Tuning a minibinder against peptidase M54

The target is a bacterial peptidase of the M54 family, possibly one domain of a larger protein. Its site is built mostly from loops, with hydrophobic side chains lying among charged and polar ones.

Target sequence: MAQVFLWWIGAAVASEDLLAAVRSQAEDAFSVGVRCWHGHERPTDSFDPRRLQHSSTSILKWLLETRPRHPGKIVGLTDVDLFIPILTFVYGEAQLGGRAAVVSTARLSSEGGFRPDHALLKDRVVKETVHELGHTFGLIHCPRPTCVMARSVNLVQVDAKDPRLCHDCGIRYAELQEQGRHRDE

Starting binder, 66 residues in four helices: MTEEEREEFERRLRRELPIEPGAFEELRKAARKEGFKDAKELLNTQLPGLSPEEKEAFYEYLESLD

This is the structural model for those sequences.
């Protein structure tokens, strides 16, 4: 049974290779079923013309309103540049312990390069998607810079991470899942 | 959080986060637009990786930049 829906909501045509990689690593990292959702709807009121960026918070609200009717999680992947009010950009946003997350590919491309590195982009999107999904399960930032849950604000930091939880975050994840089962009883 | 821990946290924030110029005012405007009680309420929803103590310190830091 799938617990997570992955939804490409970007303007460009979805990369099936990218979606497959994200799905596979998310399943591995959290031991949950992940499905790709292929809805045609796209966010409509997220654009801010002063910033020339899209509000990730608005996109999260849109995802929650539009997602498949299921108690699972929804993770949007987009190609538009994201912001929250306090920062000039974000790679993504998630609800801590909630149902929605969004990740953007816009700033995960090679910096300053004229030749895109599709394998590197894929690796970065995988890491940032696992990171934001981790927040939806209740994980906060990890102080270990190689843990997927480490805070990353630039590509050097993203590239330093493994795409999976460190030992301590794995233990915390198991604890959070156990707490969720008891709350549902 | 000790005063020393708070000062180090603020130094890290300045160095590491891409803080928007006028971030506190942007936060207040967004909170009003989105129907939040105040800027602090909105901030609490937007940084899920920070502890409540860290969120409080970050809010005070943003306010101090006005």
């Amino acid at each position: 049974m799938a617990q997570v829906f992955l939804w490409w909501i970007g303007a460009a045509v979805a990369s099936e290779d990218l979606l497959a990689a994200v799905r596979s690593q998310a399943e591995d990292a959290f031991s949950v079923g992940v499905r790709c959702w292929h809805g045609h709807e796209r966010p409509t009121d997220s654009f801010d013309p002063r910033r020339l960026q899209h509000s990730s918070t608005s996109i999260l609200k849109w995802l929650l309103e539009t997602r498949p009717r299921h108690p699972g999680k929804i993770v949007g992947l987009t190609d538009v540049d994201l912001f929250i009010p306090i920062l000039t950009f974000v790679y993504g946003e998630a609800q801590l312990g909630g149902r929605a997350a969004v990740v953007s590919t816009a700033r995960l491309s090679s910096e300053g390069g004229f030749r895109p590195d599709h394998a590197l982009l894929k690796d970065r999107v995988v890491k940032e998607t696992v990171h934001e999904l981790g927040h939806t399960f209740g994980l906060i930032h990890c102080p270990r810079p190689t843990c997927v849950m480490a805070r990353s604000v630039n590509l050097v930091q993203v590239d330093a991470k493994d795409p999976r939880l460190c030992h301590d975050c794995g233990i915390r994840y198991a604890e959070l899942q156990e707490q969720g089962r008891h709350r549902d009883e | 959080m000790t005063e020393e821990e708070r000062e180090e946290f603020e130094r890290r924030l300045r160095r590491e986060l891409p803080i928007e110029p006028g971030a506190f005012e942007e936060l207040r405007k967004a909170a009003r637009k989105e129907g939040f009680k105040d800027a602090k309420e909105l901030l609490n929803t937007q940084l899920p990786g920070l502890s409540p103590e860290e969120k409080e310190a970050f809010y005070e830091y943003l306010e101090s930049l006005d």

All structures and effects on binding here are computed, and none has been tested experimentally. Each mutant is made from, and compared with, the template, meaning the best design so far. Substitutions are always in the binder.

If the binder takes on E16K and L17M, its engagement with the target will likely be severely impaired. Both original residues graze target R151 and V153, and the mutant cannot be placed reliably. A lysine near R151 could be repelled, although the methionine may also contribute. The template stays.

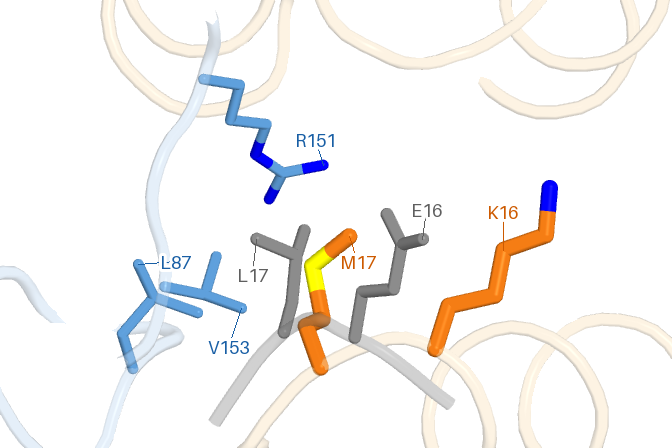
L17M and E16K beside target L87, R151 and V153, with old side chains gray, new ones orange and target residues blue. Here and below, any dashes link polar atoms that lie close in one sampled model; the text counts only contacts that most of the models share.

Our model suggests that P18R with Q46L greatly hinders recognition, so neither is kept. The binder's loop residue P18 rests against target L87, F89 and V153 and hydrogen-bonds to T88 through its backbone. Binder Q46 hydrogen-bonds to target T57. No dependable pose emerges, perhaps because arginine suits the hydrophobic patch poorly and leucine cannot make that side-chain bond.

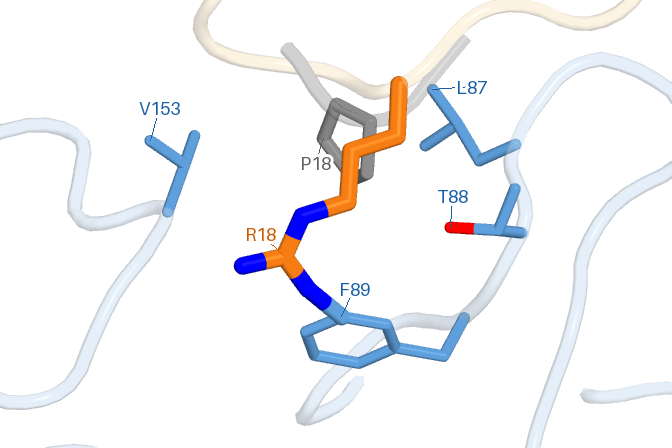
P18R with target L87, T88, F89 and V153.

The E26Y, L27F mutant is one to drop, as it is predicted to bind worse. Both aromatic rings, on helix 2, reach target I86, but tyrosine gives up the glutamate's salt bridge to target R51, and binder Q46 loses its bond to target T57. The added bulk apparently does not repay these polar losses.

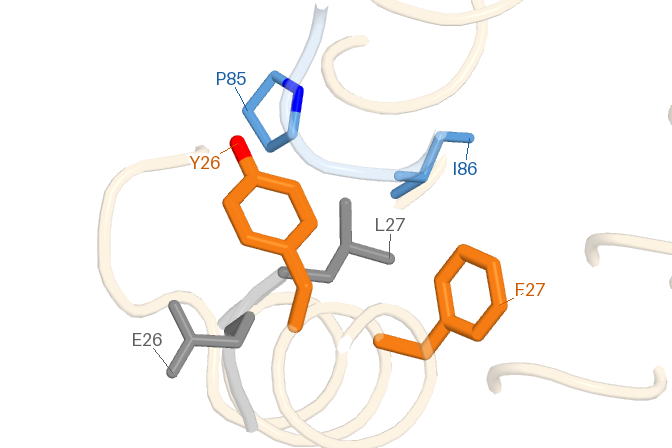
E26Y and L27F near target P85 and I86, with the old binder laid onto the new pose.

With R12Q and E34M together, the modeled complex weakens, and the template stands. Glutamine replaces an unfavorable positive charge near target R151 with a hydrogen bond. Methionine, however, trades a salt bridge to target K61 for contact with T57, and binder E26 loses its bridge to target R51. The lost charge pairs may outweigh the gain.

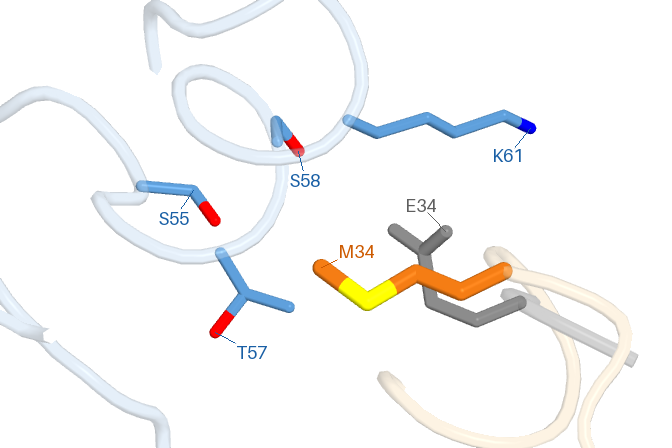
E34M with target S55, T57, S58 and K61.

The F9Y, P48A, L50Y mutant gains predicted affinity and becomes the template. Binder L50 only brushed target R151, whereas tyrosine lies against both H141 and R151, groups well suited to an aromatic partner. Alanine keeps the proline's contact with target L96 but leaves H135, and position 9 has no lasting contact. The tyrosine at 50 is a plausible cause, though not isolated. Binder E26 loses its salt bridge here too, so that bridge seems dispensable.

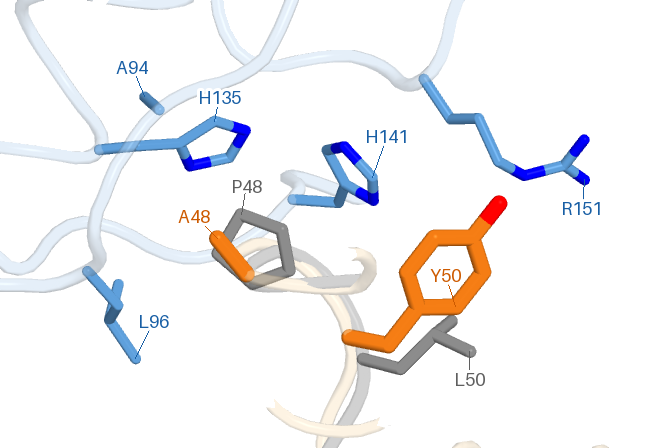
P48A and L50Y with target A94, L96, H135, H141 and R151.

With L17F, Y50F and A57V, predicted binding weakens, and the template is retained. Binder F50 keeps the tyrosine's partners, and V57 stays off the interface. Binder F17 extends from target V153 to L87 and R151, but its neighbor P18 loses target F89 and the backbone pairing with T88. The larger ring may push this loop out of register.

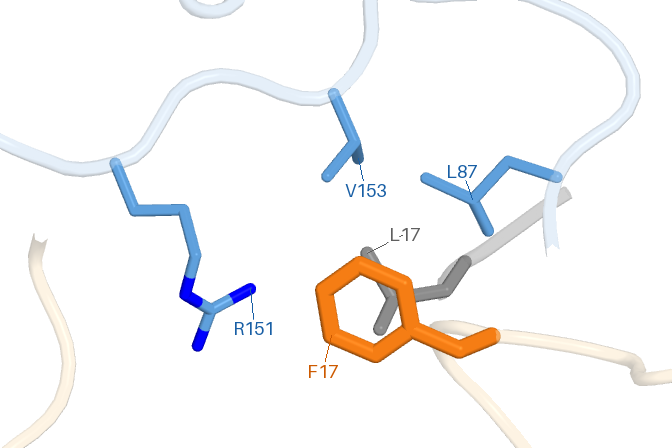
L17F with target L87, R151 and V153.

If the binder takes on L43I and A48V, its engagement will likely be greatly impaired, so both are discarded. In helix 3, the original residues touch target I86 and L96, respectively. The mutant has no reliable pose. Both new side chains branch close to the backbone, which could strain the helix or crowd the interface.

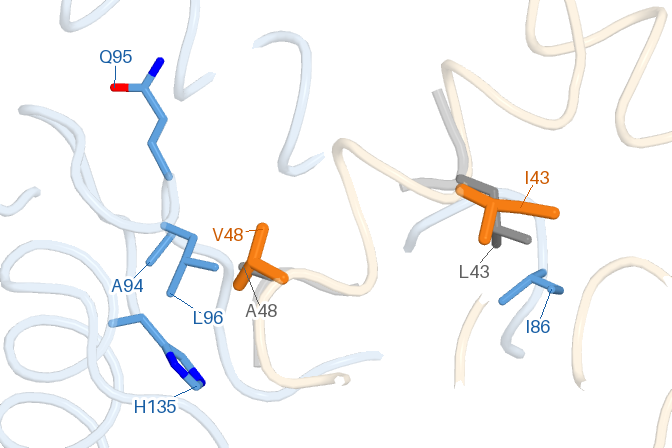
A48V and L43I with target I86, A94, Q95, L96 and H135.

Our model suggests that A48Y with F58A strongly hinders recognition, leaving the template in place. Again the binder cannot be positioned with confidence. Tyrosine may be too large beside target L96, while alanine removes the helix 4 ring that covered target I86. Either could be responsible.

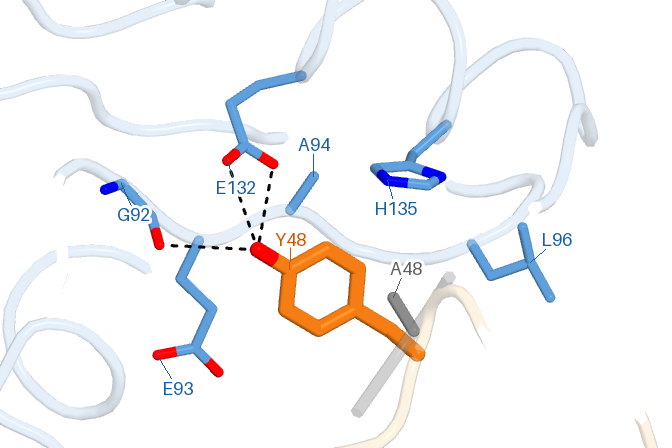
A48Y with target G92, E93, A94, L96, E132 and H135.

The E7K, A57V mutant is a keeper, predicted to bind better, and becomes the template. Neither position touches the target consistently, before or after. Binder K29 no longer sits close to the like charge of target R50, but the contacts offer little further explanation. A57V also appeared in a weaker mutant, so its own effect is uncertain.

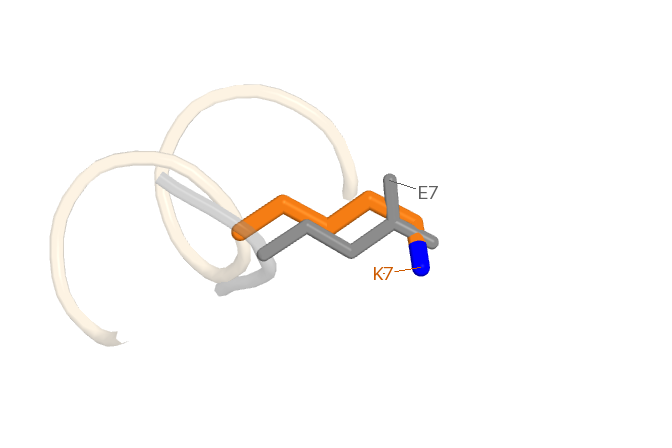
E7K, with no target residue close enough to draw.

Owing to I19M and G49V, the modeled complex strengthens, and both are carried forward. Methionine, like isoleucine, only skims target residues 86 to 88. Valine preserves the glycine's backbone pairing with target H141 and adds contact with L96 and H135, suggesting that it fills vacant space. Elsewhere, binder L13 meets target R151, binder E16 hydrogen-bonds to target Q157, and binder R12 leaves the vicinity of R151, so the benefit may be distributed.

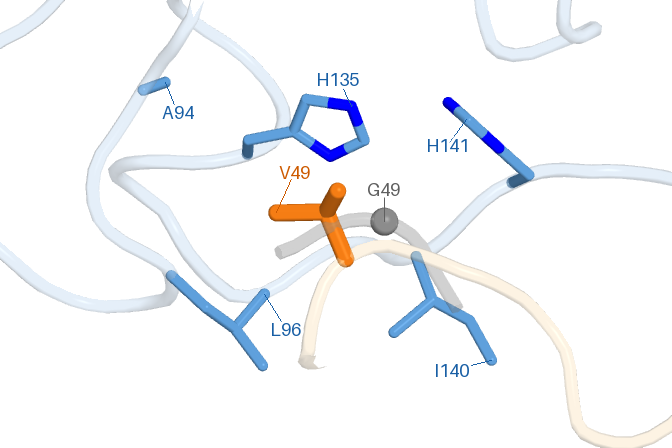
G49V with target A94, L96, H135, I140 and H141.

The E25M, F36Y mutant roughly keeps its predicted affinity and is not adopted. Position 25 has no persistent target contact, and either ring at 36 merely grazes target T57. Binder E34 gains contact with T57, but these peripheral substitutions seem to matter little.

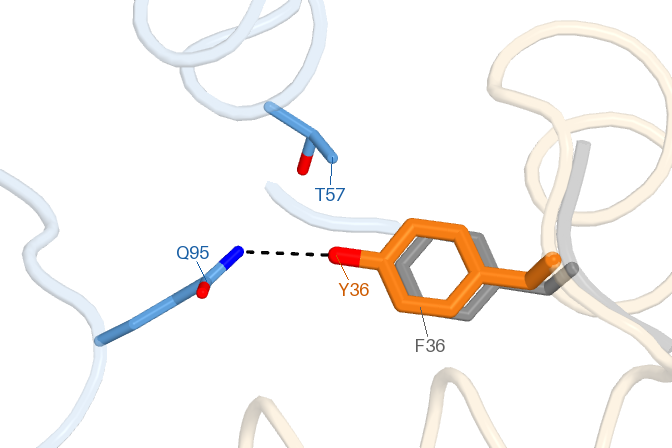
F36Y with target T57 and Q95.

With E26A and F58Y, predicted binding weakens sharply, and the template stays. Binder E26, which has regained its bridge to target R51, also lies near the like charge of target D48. Alanine removes both interactions. Tyrosine keeps the phenylalanine's contacts with target I86 and L87. Since an earlier mutant improved without the bridge, an ill-placed hydroxyl in this hydrophobic patch is a reasonable suspect.

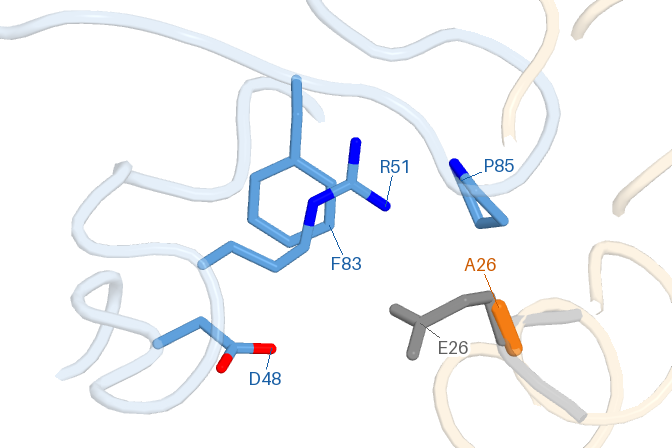
E26A with target D48, R51, F83 and P85.

If the binder takes on S51Q and E54L, its engagement will likely be much impaired, so neither is retained. Binder E54, on helix 4, hydrogen-bonds to target H141 and forms a salt bridge with R151. Leucine still touches R151 but can make neither bond, which probably explains much of the loss. Position 51 remains a marginal contact near target H141.

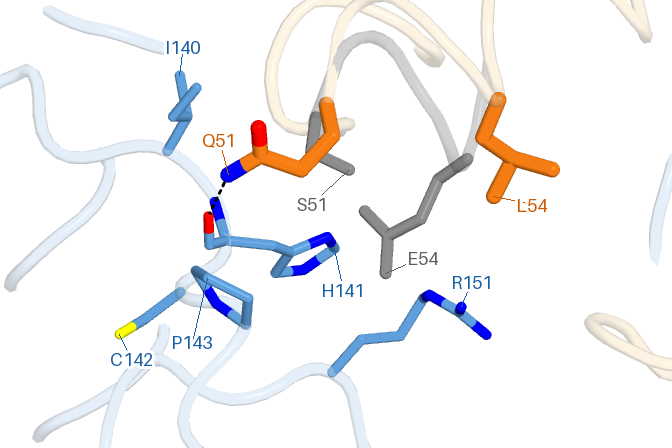
E54L and S51Q with target I140, H141, C142, P143 and R151.

Our model suggests that M19F, L42W and F58W together greatly hinder recognition, and the template is unchanged. Binder F19 and W42 settle against target L87 and P85, respectively, and W58 still covers I86 and L87. Yet binder E20 loses its backbone pairing and packing with target I86, and binder P18 leaves target V153. The extra bulk may pry the loop away.

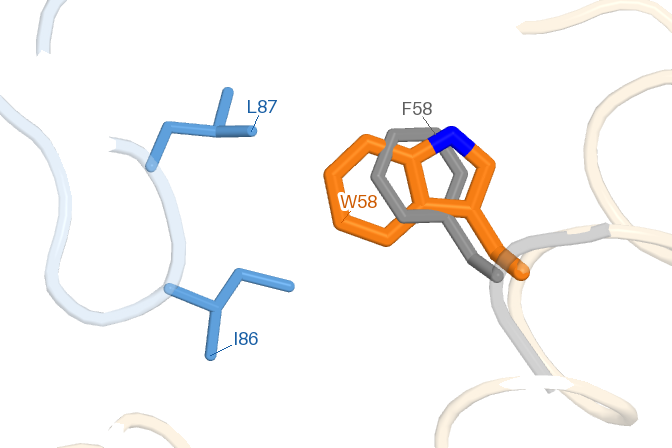
F58W with target I86 and L87.

The K33E, A48V, Y50N mutant is one to drop, predicted to bind far worse. Binder K33 hydrogen-bonds to target S58 and the backbone of D45, whereas glutamate finds no steady partner. Asparagine at 50 largely gives up the ring's contact with target H141, while valine at 48 still meets target L96. Binder E20 and E26 also lose their bridges to target R51, so several losses probably combine.

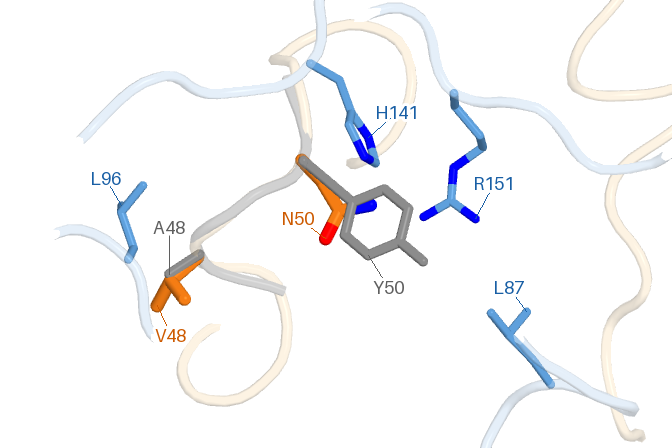
Y50N and A48V with target L87, L96, H141 and R151.

The best design carries E7K, F9Y, I19M, P48A, G49V, L50Y and A57V. It is predicted to bind far better than the starting binder, with a confidently modeled interface.

Final sequence: MTEEERKEYERRLRRELPMEPGAFEELRKAARKEGFKDAKELLNTQLAVYSPEEKEVFYEYLESLD

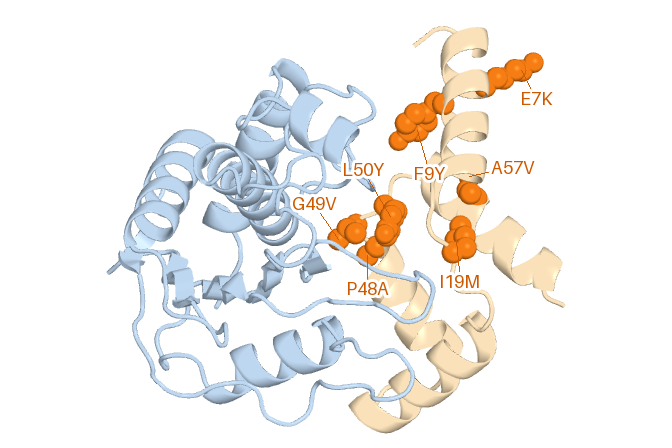
The final complex, with the target pale blue, the binder pale orange and side chains that differ from the start as orange spheres.

For this target, the predictions favor close hydrophobic cover of the I84 to F89 loop. Binder P18 and E20 pair with its backbone, while binder A23, F58 and L62 surround target I86. Near target L96, H135 and H141, they favor a small side chain at binder position 48, valine at 49 and tyrosine at 50. Around these patches, they favor acidic binder residues at 16 and 54 facing target R151 and at 20 and 26 facing R51, with binder K33 and Q46 supplying hydrogen bonds.

The predictions argue against adding positive charge near target R151, removing the acid at binder position 54, enlarging position 48, replacing F58, or crowding the loop around P18. Because the substitutions came in groups, these preferences remain inferences about individual positions.